# A minibinder against a jacalin-type lectin domain

A protein face built mostly of β-strands poses an awkward chemical problem: its greasy side chains lie among charged and polar ones, and a binder must cover the former without burying the latter unpaired. The target here is the jacalin-type lectin domain-containing protein of a Solirubrobacterales bacterium, possibly one domain of a longer chain. Every structure and outcome below is computed, and none is measured.

Target sequence: MTLLATSFAIAARALYVHDEGRLRYIGSSGSLLREEGVATGTLPGQLQVHFFYSGASTTIKASFTIRGNGWSLSGEGRGTLNNPNSASPSFRGPMSITSGTGRYAHAHGKGELFGVFYRRRHYALTVQTLGQLHY

Starting binder, 87 residues: MKKEIIEYFEELKKSGGKLLFFGAKPPVPLLSAKEQKEVAELYVKKAKNGKLTKELRHVARFVLSQYVDYDNEEHVKIIEKAKKKLE

Computed backbone of the complex, before any changes:
């Protein structure tokens, strides 16, 4: 019993994550903004981001899912907006990977994210993340 | 200002990029286009001359993105060029 649990802990893998995403705004509902696009880098795939955006706050909260071939990863992040009234506000903050499927079924991770909203491009979004993933 | 940017980059190199995960932030305010170009070129030069790991190149790309005025197309072009050199 204990040996099996120890073996899983010892066999856990670590991965340095560096991803970039390019996303399109696809709609909103109240404080929720929906963006979809493509992630490239360490964990390439289809990327879905839901932002919880309040006009009274400089804070953004987000949930995200990356889907690859036979796997997915999900997590959350938050950030502080820089120049929220500009045409291209940016944000930075911590992120975490909290769940997954397939090869990443036991995954967890943490890191930093940085993103830019491009208001003049219909709220197109670019994001970057650096972190570590254990799975 | 330039000195502070250099010192921050050297601390990142010493930590193998891990300083970002401990919440350390670059101390840099808004830069002019000329200053941004100088910083970007410096980061690229130090990354290549130091034979930096792929991880540190990605850290440099991440940090460099934060010095950009994204409403200024010239700043964006300069940074995107530098980021390609750090791939």
């Amino acid at each position: 019993m204990t040996l099996l649990a120890t073996s899983f802990a010892i066999a856990a893998r670590a991965l340095y994550v560096h991803d970039e995403g390019r996303l399109r705004y696809i709609g909103s509902s109240g404080s929720l903004l929906r963006e979809e696009g493509v992630a490239t880098g360490t964990l390439p795939g289809q990327l879905q981001v839901h932002f919880f955006y309040s006009g009274a706050s400089t804070t953004i909260k987000a949930s995200f899912t990356i889907r690859g071939n036979g796997w997915s990863l999900s997590g959350e992040g938050r950030g502080t907006l820089n120049n929220p009234n500009s045409a291209s506000p940016s944000f930075r903050g911590p992120m975490s990977i909290t769940s997954g499927t397939g090869r990443y079924a036991h995954a967890h991770g943490k890191g930093e994210l940085f993103g830019v909203f491009y208001r003049r491009r219909h709220y197109a979004l670019t994001v970057q993340t650096l972190g570590q993933l254990h799975y | 200002m330039k000195k502070e940017i250099i010192e921050y980059f050297e601390e990142l190199k010493k930590s193998g990029g891990k300083l970002l995960f401990f919440g350390a932030k670059p101390p840099v305010p808004l830069l002019s286009a000329k200053e941004q170009k100088e910083v970007a070129e410096l980061y690229v030069k130090k990354a290549k001359n130091g034979k930096l790991t792929k991880e540190l190149r990605h850290v440099a790309r991440f940090v460099l993105s934060q010095y950009v005025d994204y409403d200024n197309e010239e700043h964006v072009k300069i940074i995107e060029k530098a980021k390609k050199k750090l791939e």

The binder meets the target mainly through helix 3 and the loop that follows it. Each trial makes several swaps together in the parent sequence, meaning the best design so far, and is compared with it. All swaps are in the binder, and target residues are labelled as such.

## Helix 3 and the surrounding loops

Trial 1 swaps Y to W at position 70 and K to N at position 83. Y70, in the loop after helix 3, rests on target S90, F114 and V116 and makes a backbone hydrogen bond to target S88. K83, in helix 4, only grazes the target. The modelled interaction gets much weaker, with no reliable pose. The larger indole may not fit where the tyrosine lies.

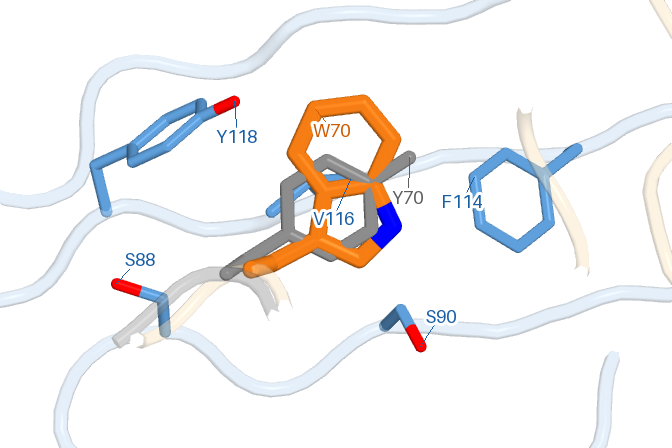
Y to W at position 70 near target S88, S90, F114 and V116, with the old side chain gray, the new one orange and target residues blue. Only one of the repeated predictions is pictured each time, with dashes for its possible hydrogen bonds; some don't hold up in repeat predictions, and the text doesn't count them.

Trial 2 tries L to H at position 20 and Q to H at position 66. Loop residue L20 brushes target R92, E112 and L130, while Q66 in helix 3 hydrogen-bonds to target R92 and lies against target F114. The variant is far inferior by the score, and its placement is uncertain. A rigid imidazole may be unable to reproduce glutamine's reach.

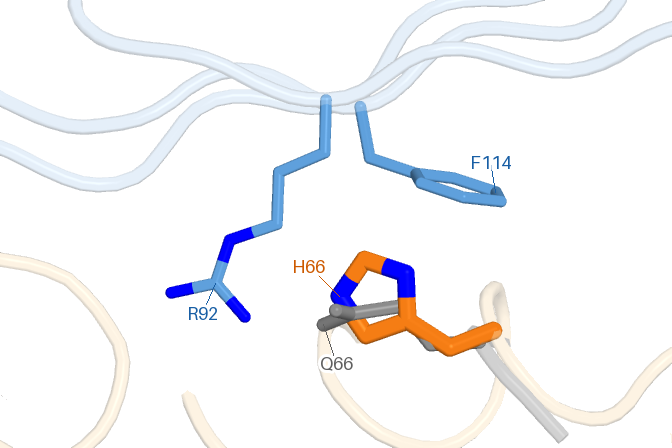
Q to H at position 66, with target R92 and F114.

Trial 3 combines V to L at position 39, in helix 2 and without lasting target contact, with H to F at position 58, in helix 3. H58 packs against target H18 and hydrogen-bonds to it. The modelled interaction gets weaker. F58 touches target H18, D19, E20 and L130, but the hydrogen bond is gone and the binder shifts, losing contact between F21 and target Y16 and packing between D71 and target A87. Extra nonpolar contact seems a poor exchange for the polar link.

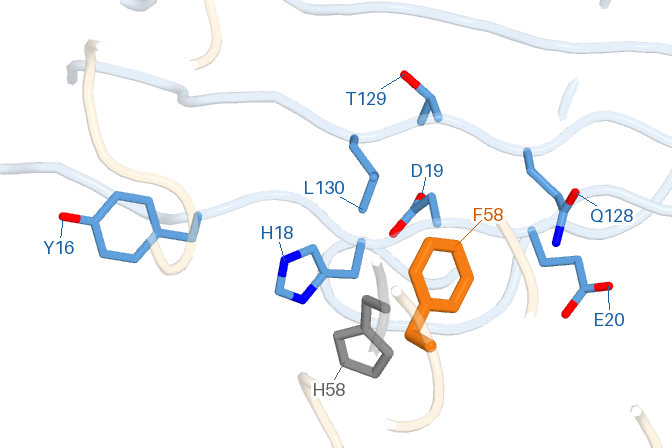
H to F at position 58, with target H18, D19, E20 and L130.

Trial 4 swaps L to P at position 20 and F to Q at position 21. L20 makes only glancing contacts, whereas its loop neighbour F21 lies on target Y16, G111, L130 and G131. This design is superior by the score and becomes the parent sequence. Neither new residue holds a steady contact, but binder F22 now reaches target G111. The loop may settle more favourably, although the contacts do not really explain the gain.

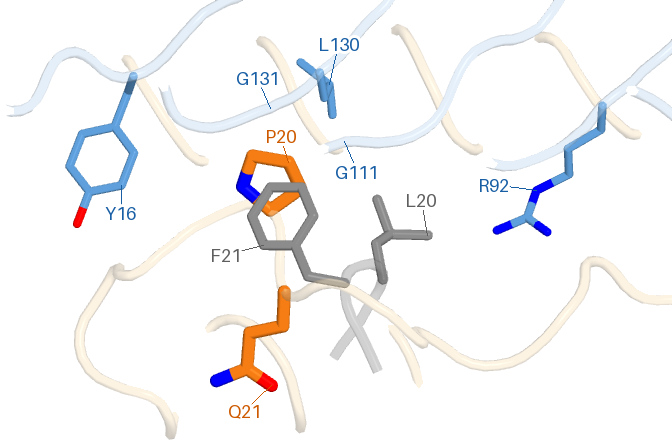
L to P at position 20 and F to Q at position 21, with target Y16, R92, G111 and L130.

Trial 5 makes two swaps in helix 3, H to T at position 58 and Q to Y at position 66, where the old residues hydrogen-bond to target H18 and R92 respectively. The modelled interaction gets much weaker, and no dependable complex emerges. Threonine is probably too short for its partner, and tyrosine may be too bulky.

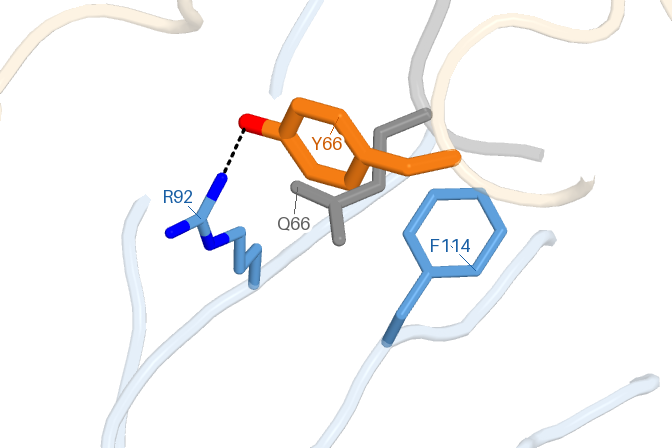
Q to Y at position 66, with target R92 and F114.

## The centre of the site and its rim

Trial 6 pairs P to V at position 27, a loop residue that skims target R92, with F to M at position 62. From helix 3, F62 covers target E112, L113, F114, Q128, T129 and L130. The result is far inferior by the score and lacks a trustworthy pose. Methionine is hydrophobic too, so this patch may need the flat, rigid shape of a phenyl ring.

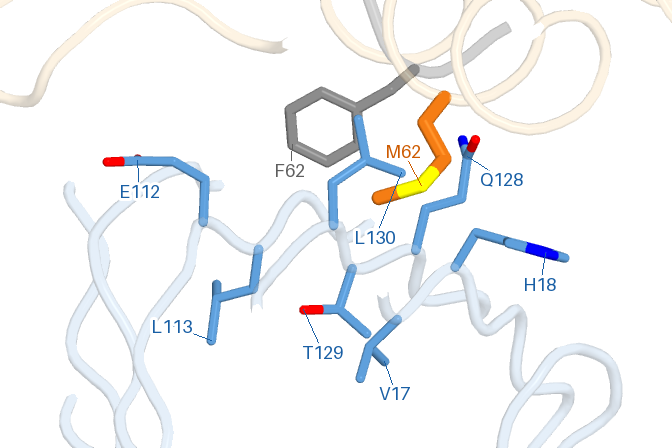
F to M at position 62, with target E112, L113, Q128 and L130.

Trial 7 swaps K to L at position 18 and E to L at position 55. Loop residue K18 grazes target Y16, and E55 in helix 3 packs against that same ring. The modelled interaction gets much weaker, leaving the binding mode unresolved. Two leucines might seem good company for a tyrosine, but this rim may be too exposed to water to suit them.

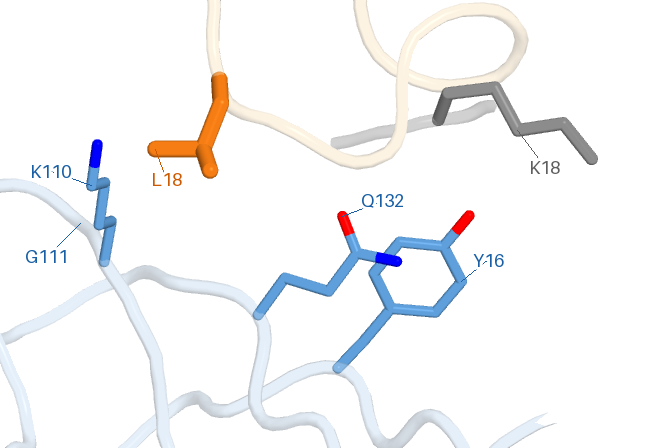
K to L at position 18, with target Y16, K110, G111 and Q132.

Trial 8 brings G to Y at position 17, K to W at position 25, V to M at position 59 and F to H at position 62. Of the loop residues, G17 brushes target Y16 and K25 has no steady partner. V59 in helix 3 rests on target L130, beside the patch under F62. By the score the variant is far inferior, with no credible pose. Histidine keeps a ring at 62 but makes it smaller and polar, one of several plausible causes.

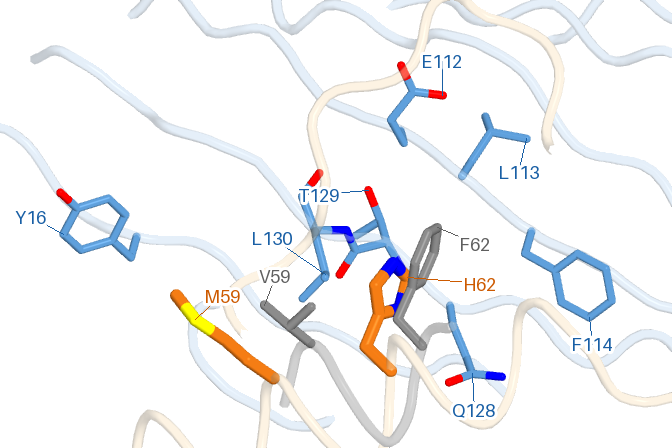
F to H at position 62 and V to M at position 59, with target F114, Q128 and L130.

Trial 9 swaps L to M at position 19, E to H at position 55, Q to L at position 66 and Y to F at position 70. Loop residue L19 lightly touches target Y16 and G131, E55 lies on target Y16, Q66 bonds to target R92, and Y70 sits on target F114, V116 and Y118. The modelled interaction gets much weaker, and the binder cannot be placed reliably. Removing polar groups at 66 and 70 may matter, but the four effects cannot be separated.

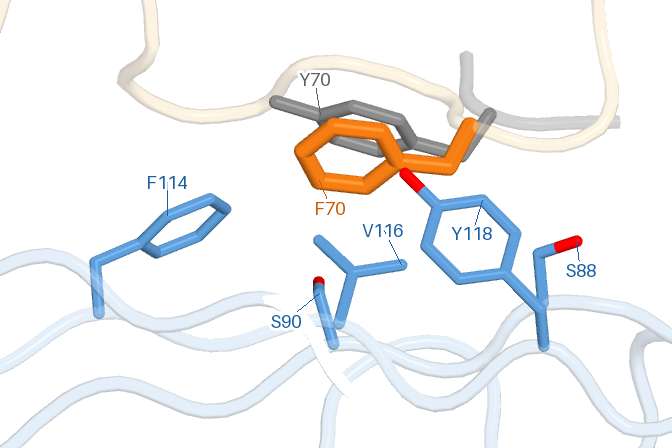
Y to F at position 70, with target F114, V116 and Y118.

Trial 10 tries P to L at position 20, which has no stable contact, and F to R at position 62, over the central patch. The design is far inferior by the score, and its pose is in doubt. Arginine could in principle pair with target E112, but burying a flexible, charged chain beside target F114 and L130 is probably costly.

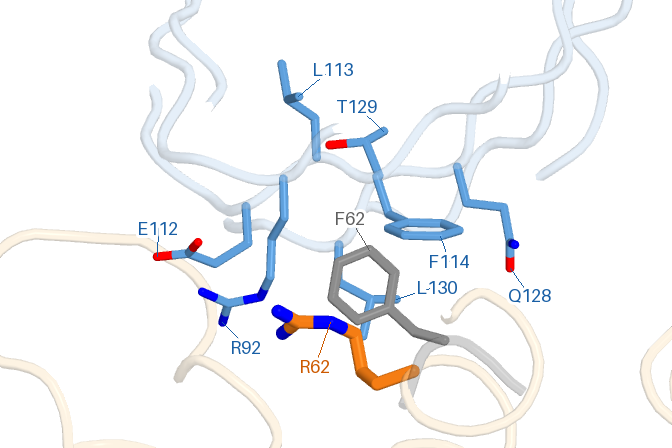
F to R at position 62, with target E112, F114, Q128 and L130.

Trial 11 swaps K to E at position 3, L to Y at position 19, Y to F at position 43 and E to D at position 55. K3 in helix 1 and Y43 in helix 2 have no steady target contacts. L19 grazes target Y16 and G131, and E55 packs against target Y16. The modelled interaction gets stronger, and all four swaps enter the parent sequence. In a shifted pose, D55 only brushes target Y16 and H18, and the other three hold no contact. K18 now meets target Q132, and Y70 regains target S90. The benefit may come from this reseating, with no single swap identifiable as its source.

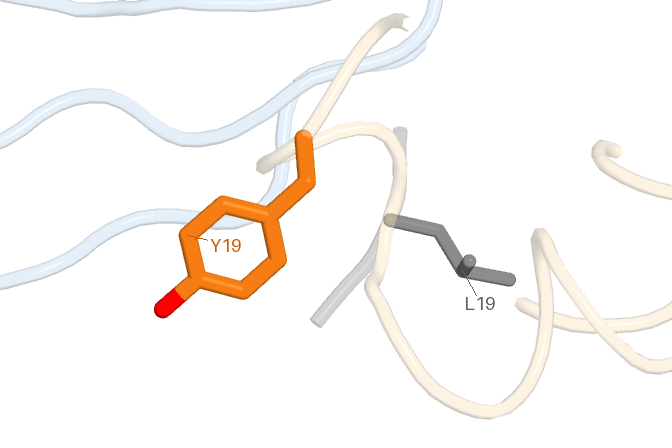
L to Y at position 19, with no target residue near enough to be drawn.

## Helix 1 and the loop after helix 3

Trial 12 makes the swaps Y to Q at position 8, L to N at position 12, K to T at position 18 and D to V at position 71. In helix 1, Y8 hydrogen-bonds to target E112 and L12 rests on target L130. K18 touches target Q132, while loop residue D71 bonds to the backbone of target A87 and S88 and to the S88 side chain. The variant is far inferior by the score, without a convincing pose. Valine cannot accept those bonds, and asparagine probably suits a leucine partner poorly.

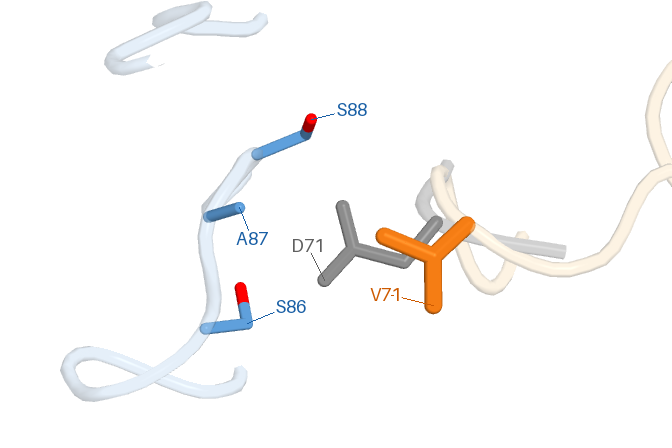
D to V at position 71, with target S86, A87 and S88.

Trial 13 swaps L to V at position 12, G to H at position 16, G to S at position 17 and D to K at position 71. L12 lies on target L130, both loop glycines skim the strand around target G131, and D71 holds the target loop at A87 and S88. The modelled interaction gets much weaker and the placement unreliable. Lysine offers a donor where an acceptor seems needed, and the glycine loop may lack room for side chains.

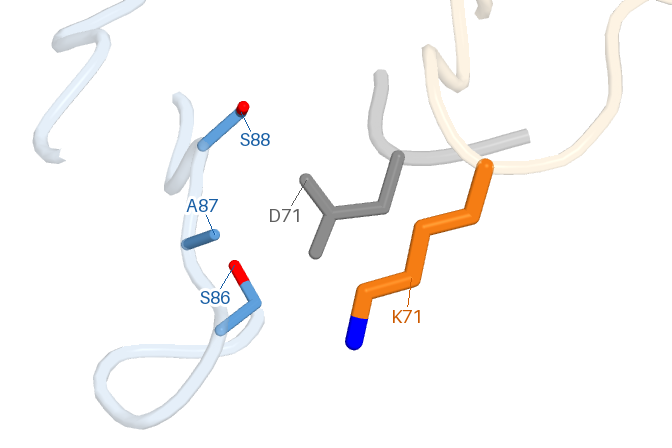
D to K at position 71, with target S86, A87 and S88.

Trial 14 joins L to V at position 12, against target L130, with Y to R at position 70, against target S90, F114 and V116. The outcome is far inferior by the score, and no pose can be trusted. Valine may fall short of its partner. At 70, the results with W, F and R together suggest a need for tyrosine's particular size and chemistry, though none was tested alone.

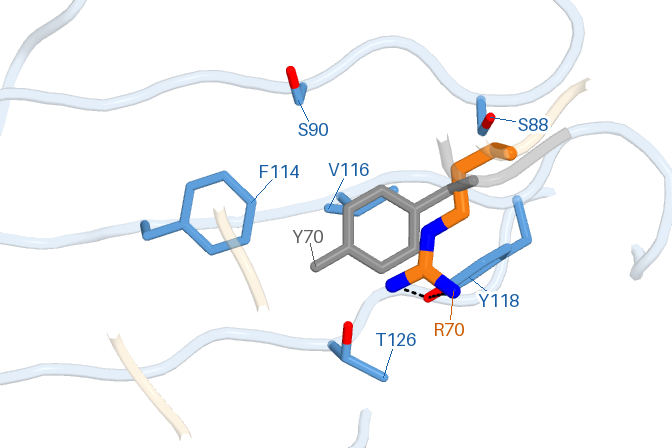
Y to R at position 70, with target S90, F114, V116 and Y118.

## Around target F114, Q128 and L130

Trial 15 swaps P to L at position 20 and S to Q at position 65. P20 has no lasting contact, while S65 in helix 3 touches target F114 and hydrogen-bonds to target Q128. The modelled interaction gets stronger, and both swaps pass into the parent sequence. Q65 keeps both contacts, and L20 grazes target E112. Binder K25 gains a backbone hydrogen bond to target T80 and packs against target R92 despite their like charges, while R61 loses its salt bridge to target E20. The longer glutamine may bridge the gap more comfortably, or the loop may sit better. Leucine's success here also points to arginine as the likelier problem in trial 10.

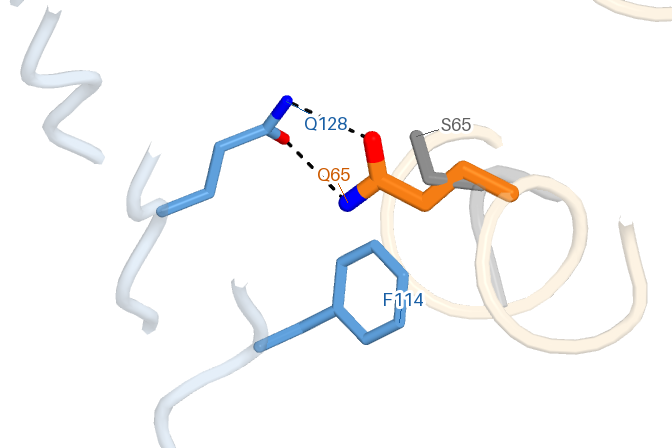
S to Q at position 65, with target F114 and Q128.

Trial 16 tries L to S at position 20, which brushes target E112, and Q to V at position 66, which now simply rests on target F114. By the score, the design is far inferior. S20 skims target K110 and G111, and V66 packs against target R92 and F114. Elsewhere, P27 leaves target N82 and H58 loses its hydrogen bond to target H18. β-branched valine may disturb helix 3, although the local contacts alone do not explain so large a drop.

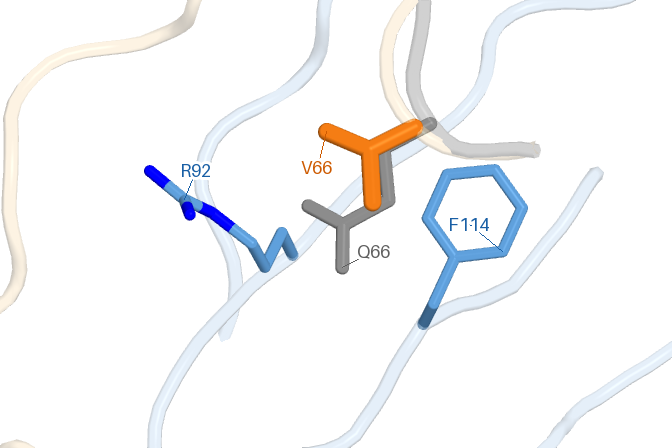
Q to V at position 66, with target R92 and F114.

Trial 17 swaps G to H at position 17 and A to T at position 24, both in loops. G17 lightly touches target K110 to E112, L130 and G131, and A24 grazes target R78 and T80. The modelled interaction gets much weaker, with no settled pose. As with Y and S at 17, a side chain may crowd the target or restrict a turn that relies on glycine.

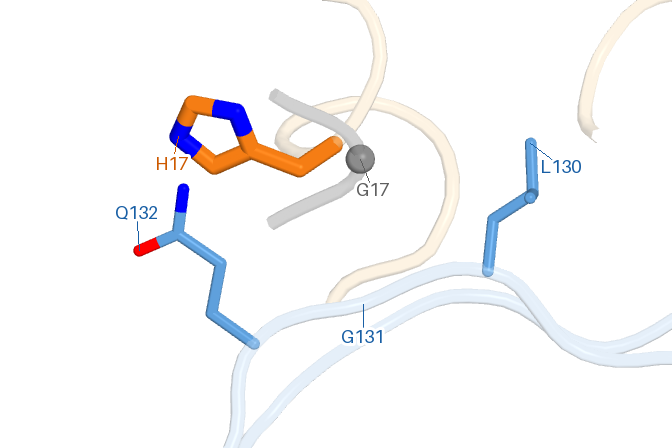
G to H at position 17, with target L130, G131 and Q132.

Trial 18 swaps H to E at position 58 and Q to H at position 65. H58 bonds to target H18, and Q65 bonds to target Q128 while touching target F114. The variant is far inferior by the score, and its binding mode is uncertain. Glutamate near target D19 and E20 could be repelled, and histidine at 65 may not match the hydrogen-bond geometry that serine and glutamine achieve.

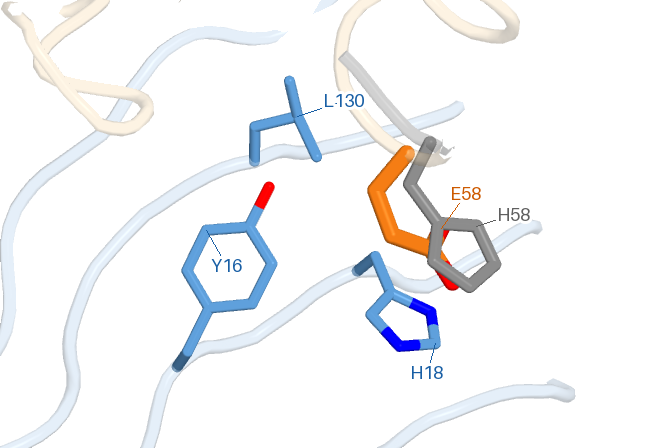
H to E at position 58, with target Y16, H18 and L130.

## What the target wants

The best design overall comes from trial 15. It is far superior to the start by the score, and its predicted interface is confident. It carries E3, Y19, Q21, F43, D55 and Q65, with position 20 back at leucine.

Final sequence: MKEEIIEYFEELKKSGGKYLQFGAKPPVPLLSAKEQKEVAELFVKKAKNGKLTKDLRHVARFVLQQYVDYDNEEHVKIIEKAKKKLE

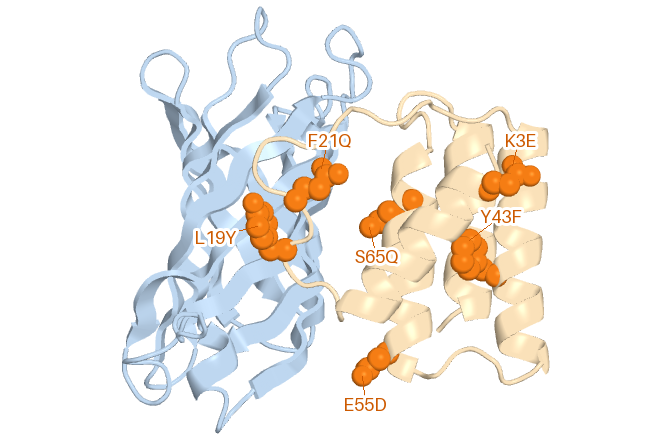
The final complex, with the target pale blue, the binder pale orange and side chains that differ from the start as orange spheres.

The predictions favor a hydrophobic centre, with F62 over the target patch around F114 and L130, V59 beside it, and Y70 on target S90, F114 and V116. Around it they favor well-matched polar groups: H58 bonded to target H18, Q65 to target Q128, Y8 to target E112, and the D71 carboxylate to the target loop from S86 to S88. Glutamine is preferred at 66, against target F114, and an acidic residue at 55, beside target Y16. The binder loop from K25 to V28 adds backbone hydrogen bonds to target T80, R92 and N82, and K25 forms a salt bridge with target E112.

The predictions leave some freedom at positions 19 to 21, but argue against replacing F62, Y70, H58 or Q66, removing the acid at 71, shortening L12 or adding a side chain at G17. Because every trial combines swaps, these preferences are inferences, best supported where several different replacements fare alike.